Side-chain replacements in a minibinder against an Aquificales antitoxin subunit

Target sequence: MKLLEENLKVSYLHLERLKTLSSDILQNNMLEKLEDFETIKTIDAFVYRFLKLQDYMGQKLFKNFLTSLGEDCDNLSFVDILDKLEKLNIIPSTDEWIQIRKLRNKLTHEYPDNISLVKDEIILAIEKIRNFEEVLRSISSYVKDRKLLDF

Starting binder sequence: QTLADLFKALGFTQAQVIAIYRKHFRRIARRSIRGEISDEETEEEIAELARMFKEAYKEIDQQ

Folding the sequences together gives this model.
Amino acid sequence: MKLLEENLKVSYLHLERLKTLSSDILQNNMLEKLEDFETIKTIDAFVYRFLKLQDYMGQKLFKNFLTSLGEDCDNLSFVDILDKLEKLNIIPSTDEWIQIRKLRNKLTHEYPDNISLVKDEIILAIEKIRNFEEVLRSISSYVKDRKLLDF
Amino acid sequence: QTLADLFKALGFTQAQVIAIYRKHFRRIARRSIRGEISDEETEEEIAELARMFKEAYKEIDQQ
């Protein structure tokens, strides 16, 4: 439970930084100013935070959450982990998370050379921030409820 | 001598300065995602990279 609470704390830190960067990108219309240093710096930081948050959630948070429920995750595929989380209503669907992972992979592959080639993917990543927040709220709610049961 | 002095001596444009910044940023980000450096080390390296390259970027334009 202490490790799970730490995973949540780290995830929320990345989420808050991601939300701030997203706001900067949208409010300053940065996707139309790709020659400006501050724009490039902000978009690079946003993509990094998106990758970091999703990887941290999938590699640490999800596994530690299921382990806290008594699961042995060492022999589970990533899809197996997502299917268990879907059955627990922690994520709304395995397919939706897989689409976010595909987005993460495309940003990793195409990111370095020309940001204009990934504008649509960046816009979609901004839209998916809500999905990360909803998942973190679901796990946080579980942790809170468990503390109330563990007198 | 500053990073801007080096870029001026090599005849780099602002676009080239940005390209070099992005190359170094990706190296830091990749190390962070792979777990090779801590979140704190990552923040420090990114902040220092951004500081140095912002100064160099501005000075190239003022030439």
């Amino acid at each position: 439970m202490k490790l799970l609470e730490e995973n949540l704390k780290v995830s929320y830190l990345h989420l808050e930084r991601l939300k701030t960067l997203s706001s900067d990108i949208l409010q300053n219309n940065m996707l139309e100013k790709l020659e400006d240093f501050e724009t490039i710096k902000t978009i690079d930081a946003f993509v990094y935070r998106f990758l970091k948050l999703q990887d941290y959630m999938g590699q640490k948070l999800f596994k530690n959450f299921l382990t806290s429920l008594g699961e042995d995750c060492d022999n589970l595929s990533f899809v197996d982990i997502l299917d268990k989380l879907e059955k627990l209503n922690i994520i709304p669907s395995t397919d939706e998370w897989i689409q976010i992972r595909k987005l993460r992979n495309k940003l990793t592959h195409e990111y370095p050379d020309n940001i204009s080639l990934v504008k649509d993917e960046i816009i979609l990543a901004i839209e998916k921030i809500r999905n990360f927040e909803e998942v973190l709220r679901s796990i946080s709610s579980y942790v809170k409820d468990r503390k109330l049961l563990d007198f | 001598q500053t990073l801007a002095d080096l870029f001026k001596a090599l005849g780099f444009t602002q676009a080239q300065v940005i390209a070099i910044y992005r190359k170094h940023f990706r190296r830091i980000a990749r190390r962070s995602i792979r777990g090779e450096i801590s979140d704190e080390e990552t923040e420090e390296e990114i902040a220092e990279l951004a500081r140095m390259f912002k100064e160099a970027y501005k000075e190239i334009d003022q030439q």

The target is the antitoxin subunit of a toxin-antitoxin system, or possibly one domain of it. The 63-residue binder meets a mostly helical site through its own helices 2 and 3. On the target, F37, I40 and Y48 offer hydrophobic surface among charged residues such as E38, K41, D44, R49 and K52, with a loop around P112 alongside.

All structures and binding effects here are computed by a model, not measured. Each step makes replacements in the best binder so far, the parent sequence, and is compared with it.

Step 1. L3I, F25H and K54D together are predicted to be helpful. On helix 3, K54 pairs with target E38 and lies against F37, whereas D54 forms a salt bridge with target K41, at the price of sitting near the like-charged E38. On helix 2, H25 keeps the phenylalanine's contact with target D44 but not Y48. A polar ring may be a better neighbour for that carboxylate. Position 3, in helix 1, has no lasting target contact either way. No replacement can be credited alone, and all three enter the parent sequence.

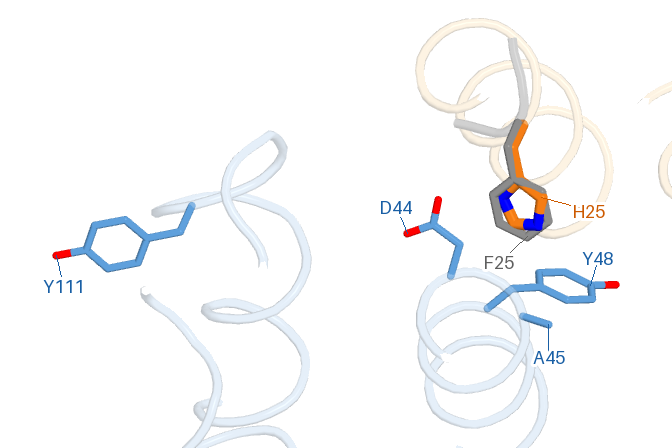
Binder F25H near target D44, A45, Y48 and Y111, with the old side chain gray, the new one orange and target residues blue. Throughout, dashed lines are the polar contacts of just the one model drawn; only those that persist from model to model count as bonds in the text.

Step 2. The prediction for I18L, D39P and E43N is very harmful. The model cannot place this variant reliably, so only the parent's contacts offer clues. There, I18 rests on target F37 and I40, D39 engages target H14 and K52, and E43 pairs with target R17 and R49. Removing both acids from this basic patch is a plausible cause. The parent sequence stays.

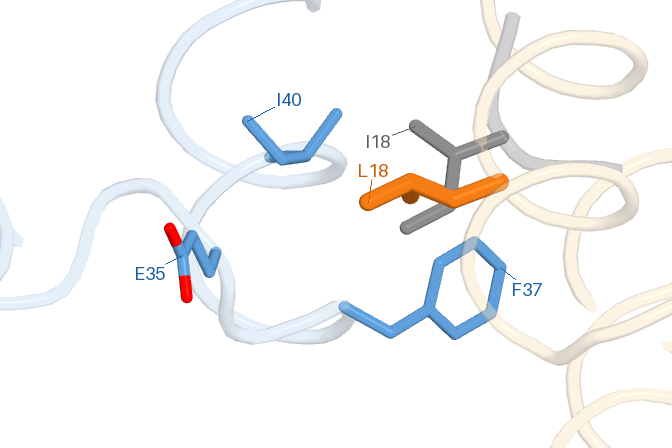
Binder I18L beside target E35, F37 and I40.

Step 3. Y21R, H25F and I33L, all on helix 2, are predicted to be strongly harmful. R21 still lies against target F37 and K41, but brings a positive charge beside that lysine. F25 reaches target D44, A45 and Y48, and L33 adds target K52 to its L51 contact. Elsewhere, binder F53 leaves target F37 and binder D39 loses its hydrogen bond to target H14. The added packing apparently does not compensate, and the variant is dropped.

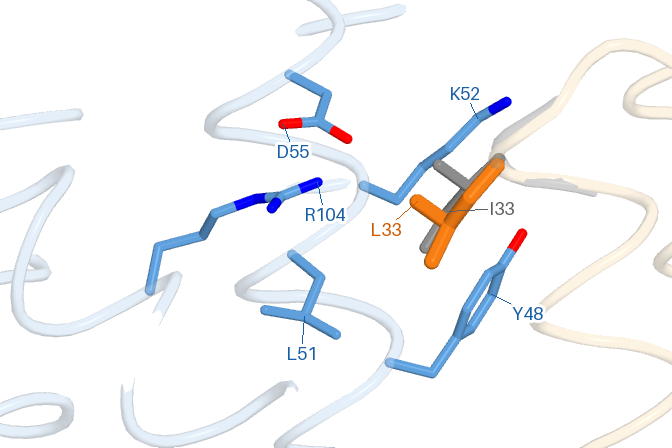
Binder I33L among target Y48, L51, K52, D55 and R104.

Step 4. D5E, R27E and I46F give a change predicted to be helpful. In the parent sequence, I46 on helix 3 has no consistent target contact. The larger F46 reaches target Y48, and binder I33 regains its contact with that ring. Positions 5 and 27 stay clear of the interface. Fuller packing around the tyrosine is the likeliest explanation, though R27E also makes the binder more negative. All three are carried forward.

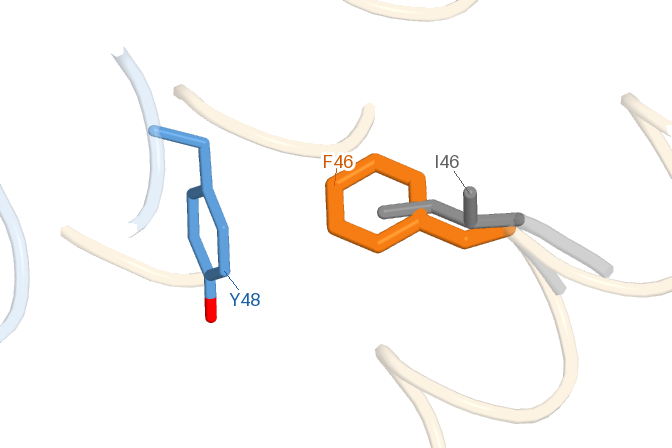
Binder I46F with target Y48.

Step 5. Combining R26Q, A29Q and S32A on helix 2 is predicted to be harmful. S32 hydrogen-bonds to target Y48 and K52, while A32 only rests against Y48. Q29 extends from target Y48 to L51, but binder I33 loses Y48. Position 26 only grazes the target loop before and after. The missing serine hydroxyl probably matters, and the parent sequence is kept.

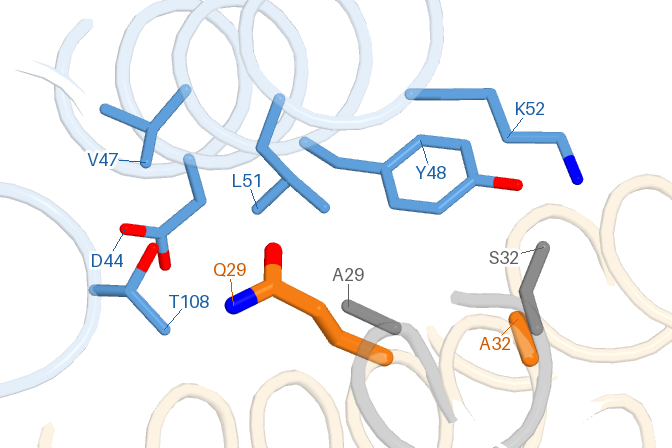
Binder A29Q and S32A near target Y48, L51 and K52.

Step 6. E43I, D54E and Y57T, on helix 3, are predicted to be very harmful. I43 cannot form the glutamate's salt bridge with target R49. E54 loses the pairing with target K41 yet stays near E38, so the longer acid seems to keep the repulsion without the attraction. T57 still touches target F37, with less surface to offer than a ring. None is retained.

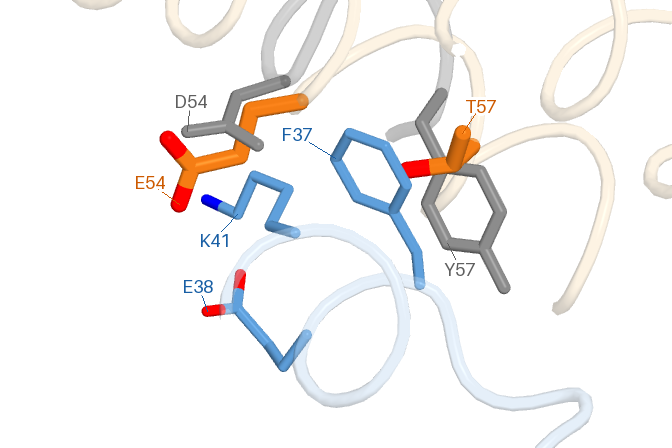
Binder D54E and Y57T near target F37, E38 and K41.

Step 7. With I33Q, D54N and Y57F, the predicted effect is strongly harmful. Q33 keeps target L51 but loses Y48. N54 avoids the like charge of target E38, but has only a hydrogen bond to K41 in place of the salt bridge. F57 stays on target F37. Binder R22 and S32 also lose hydrogen bonds involving backbone atoms, so several small losses may add up. The parent sequence stands.

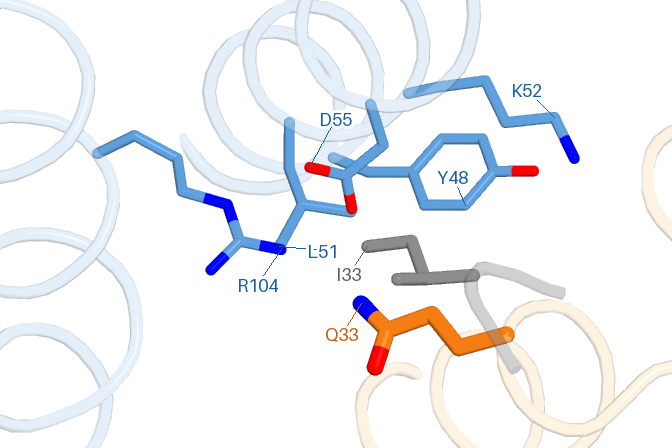
Binder I33Q with target Y48, L51, K52, D55 and R104.

Step 8. A29P, F53V and Y57L are predicted to be severely harmful, and no dependable complex emerges. In the parent sequence, A29 sits against target Y48, while F53 and Y57 both cover target F37. Proline may distort helix 2, and two smaller aliphatic side chains would cover F37 less fully. The set is discarded.

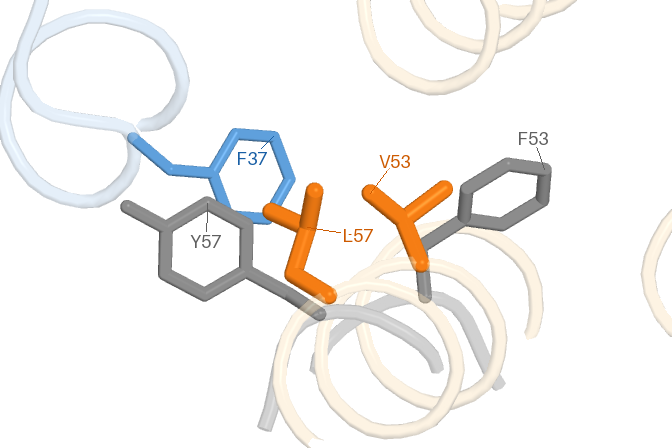
Binder F53V and Y57L beside target F37.

Step 9. The model predicts R22P, S32R and I33Y to be very harmful. In the parent sequence, R22 pairs with target D44, hydrogen-bonds to the D113 backbone and lies along I40, Y111 and I115. P22 makes only packing contacts, with target I40, D44 and P112. R32 trades the serine's hydrogen bonds for a positive charge near target K52, and Y33 makes no lasting contact. New loop contacts from binder R26 do not rescue the variant, which is dropped.

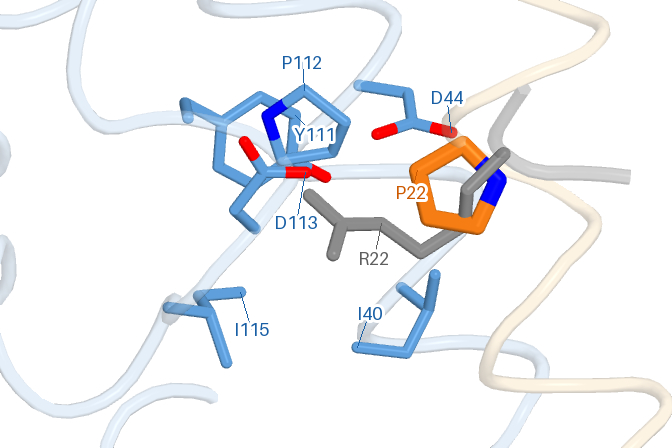
Binder R22P near target I40, D44 and loop residues Y111, P112 and D113.

Step 10. R22K, E43L and D54T are together predicted to be strongly harmful. The binder's placement is too uncertain for its contacts to be read. Lysine keeps the charge that faces target D44, but lacks arginine's broad hydrogen-bonding group. L43 and T54 remove the acids that pair with target R49 and K41. With these salt bridges altered at once, lysine itself cannot be judged. The parent sequence remains.

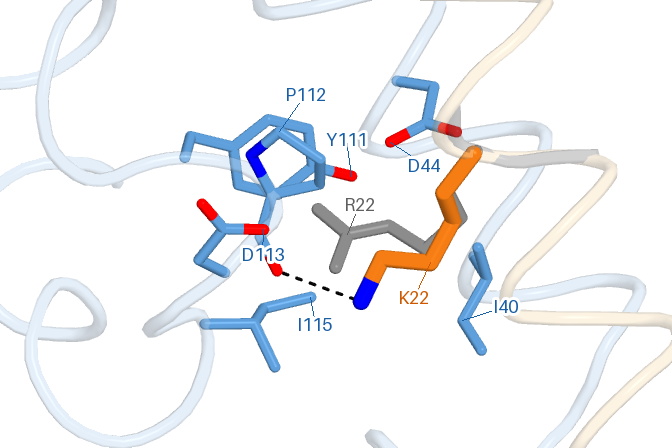
Binder R22K with target I40, D44, Y111 and D113.

Step 11. For E27A, S32D and Y57P, the prediction is very harmful. D32 looks well matched, since it keeps a hydrogen bond to target Y48 and forms a salt bridge with K52. P57 still touches target F37, and position 27 remains out of contact. However, binder I33 and T42 both lose target Y48. Proline may disturb helix 3, or aspartate may shift the packing around the tyrosine. Nothing is carried forward.

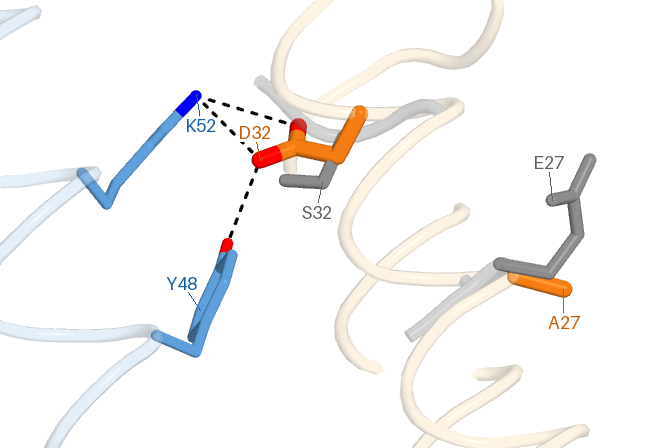
Binder S32D and E27A, shown with target Y48 and K52.

Step 12. A29L, E43D and D54M are predicted to be highly harmful. L29 reaches target T108 as well as Y48, while nearby binder S32 loses its hold on Y48, which suggests crowding. M54 exchanges the salt bridge to target K41 for packing against F37. The shorter D43 still pairs with target R49, making it a less obvious cause. The parent sequence is unchanged.

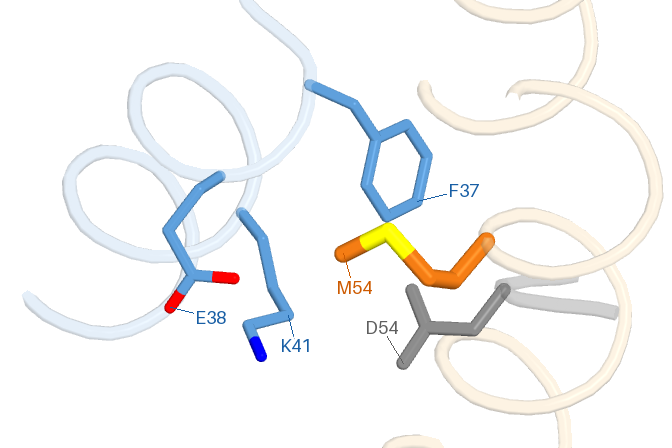
Binder D54M near target F37, E38 and K41.

Step 13. Introducing R22S, I33R and E43D is predicted to be harmful. S22 hydrogen-bonds to target D44 and touches P112, but lacks the arginine's charge and reach. R33 gives up packing on target Y48 and L51 and sits near the like-charged R104. D43 pairs with both target R17 and R49. These polar contacts may limit the damage, but the variant is not kept.

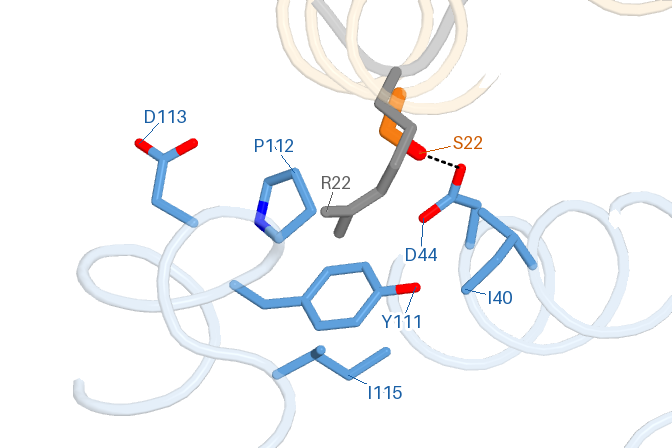
Binder R22S with target D44, P112 and neighbouring residues.

Step 14. Y21F, E43M and F53L come out as very harmful in the prediction, with no reliable binding geometry. In the parent sequence, Y21 and F53 both meet target F37, and Y21 also lies along K41. The replacements remove a hydroxyl, an aromatic ring and the acid facing target R49. Which loss matters most is unresolved, and the parent sequence stays.

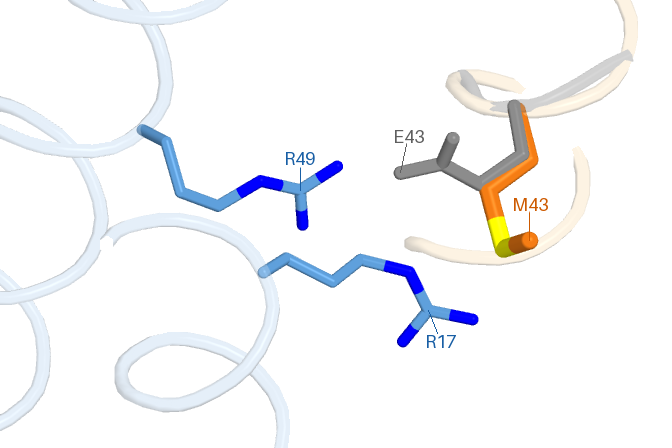
Binder E43M near target R17 and R49, with the variant overlaid on the parent's pose.

Step 15. R22E, E43Y and Y57L are predicted to be strongly harmful. E22 still touches target I40, but now presents a negative charge to D44, probably turning attraction into repulsion. Y43 only brushes target R49 instead of pairing with it. L57 remains on target F37. Binder S32 also loses its hydrogen bonds to target K52. All three are set aside.

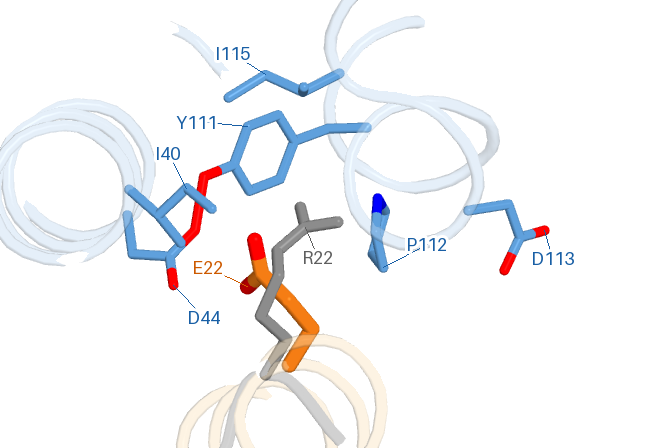
Binder R22E beside target I40, D44 and Y111.

Step 16. Placing F53W, D54F and Y57W on helix 3 is predicted to be harmful. All three rings contact target F37, and W57 also reaches D36. F54 removes the like-charge contact with target E38, but also the salt bridge to K41. Extra aromatic bulk apparently does not make up for that pairing, and the parent sequence is retained.

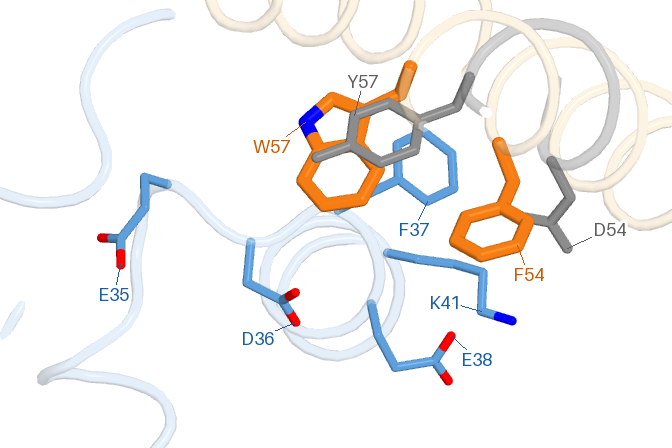
Binder D54F and Y57W around target D36, F37, E38 and K41.

Step 17. The predicted result of R22F, A29R and F53W is very harmful, and the model finds no trustworthy arrangement. Phenylalanine cannot supply the salt bridge to target D44, and arginine may crowd the spot where A29 meets target Y48. W53 still reaches target F37 in step 16, which points, without proof, toward the helix 2 replacements. The variant is dropped.

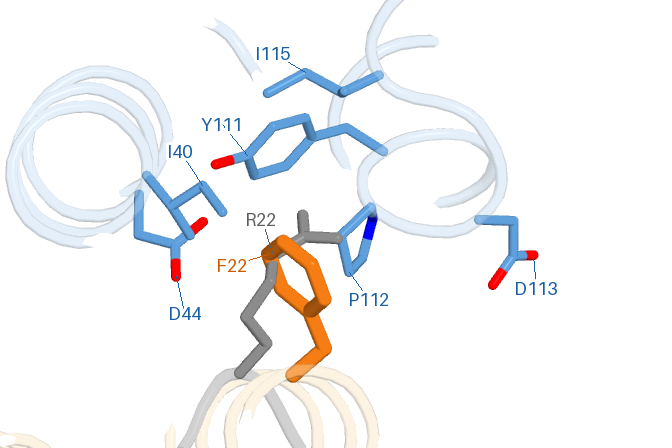
Binder R22F with target I40, D44, Y111 and I115.

Step 18. Y21Q, I33H and D54Q are predicted to be severely harmful. The modelled complex is too uncertain to show new contacts. Q21 and H33 put polar groups where the parent sequence packs against target F37 and against target Y48 and L51, respectively. Q54 removes the charge that pairs with target K41. Any of these could contribute, and none is kept.

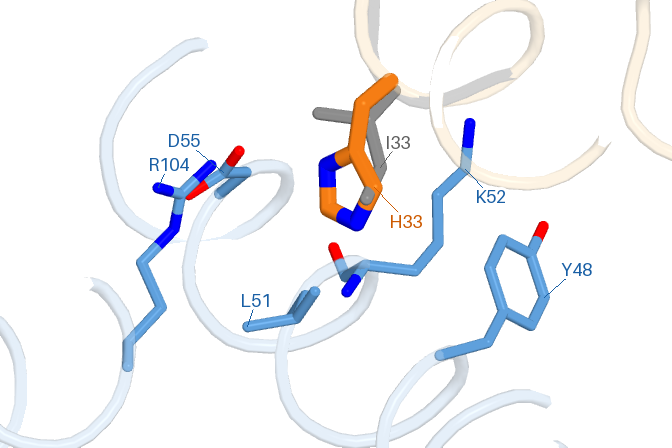
Binder I33H near target Y48, L51 and K52, with the variant overlaid on the parent's pose.

The best design is the sequence from step 4, carrying L3I, D5E, F25H, R27E, I46F and K54D. Its interface is modelled with confidence, and it is predicted to be far better than the starting binder.

Final binder sequence: QTIAELFKALGFTQAQVIAIYRKHHREIARRSIRGEISDEETEEEFAELARMFDEAYKEIDQQ

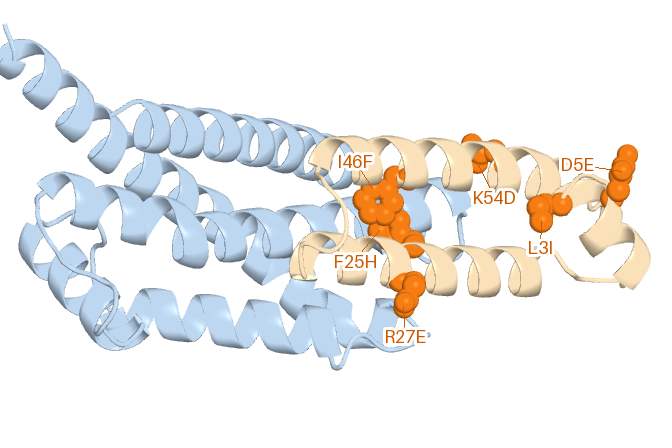
The final complex, with the target pale blue, the binder pale orange and side chains that differ from the start as orange spheres.

Because every step combines replacements, preferences at single positions are inferences. The predictions favor a binder that covers two aromatic residues of the target. Target F37 takes binder I18 and the rings of Y21, F53 and Y57. Target Y48 takes a small A29, hydrophobic I33 and F46, T42, and S32, whose hydroxyl can hydrogen-bond to both that tyrosine and target K52.

Around this packing, the predictions favor matched charges. Binder R22 pairs with target D44 and reaches the loop, with H25 also resting against D44. Acids at binder positions 39, 43 and 54 meet target K52, R49 and K41, and at 54 the short aspartate makes a pairing that glutamate misses.

The predictions argue against proline in the interface helices, bulk at binder position 29, polar or charged groups at 33, and giving up salt bridges for more packing. They also disfavor an acid facing target D44 and added positive charge beside target K41, K52 or R104.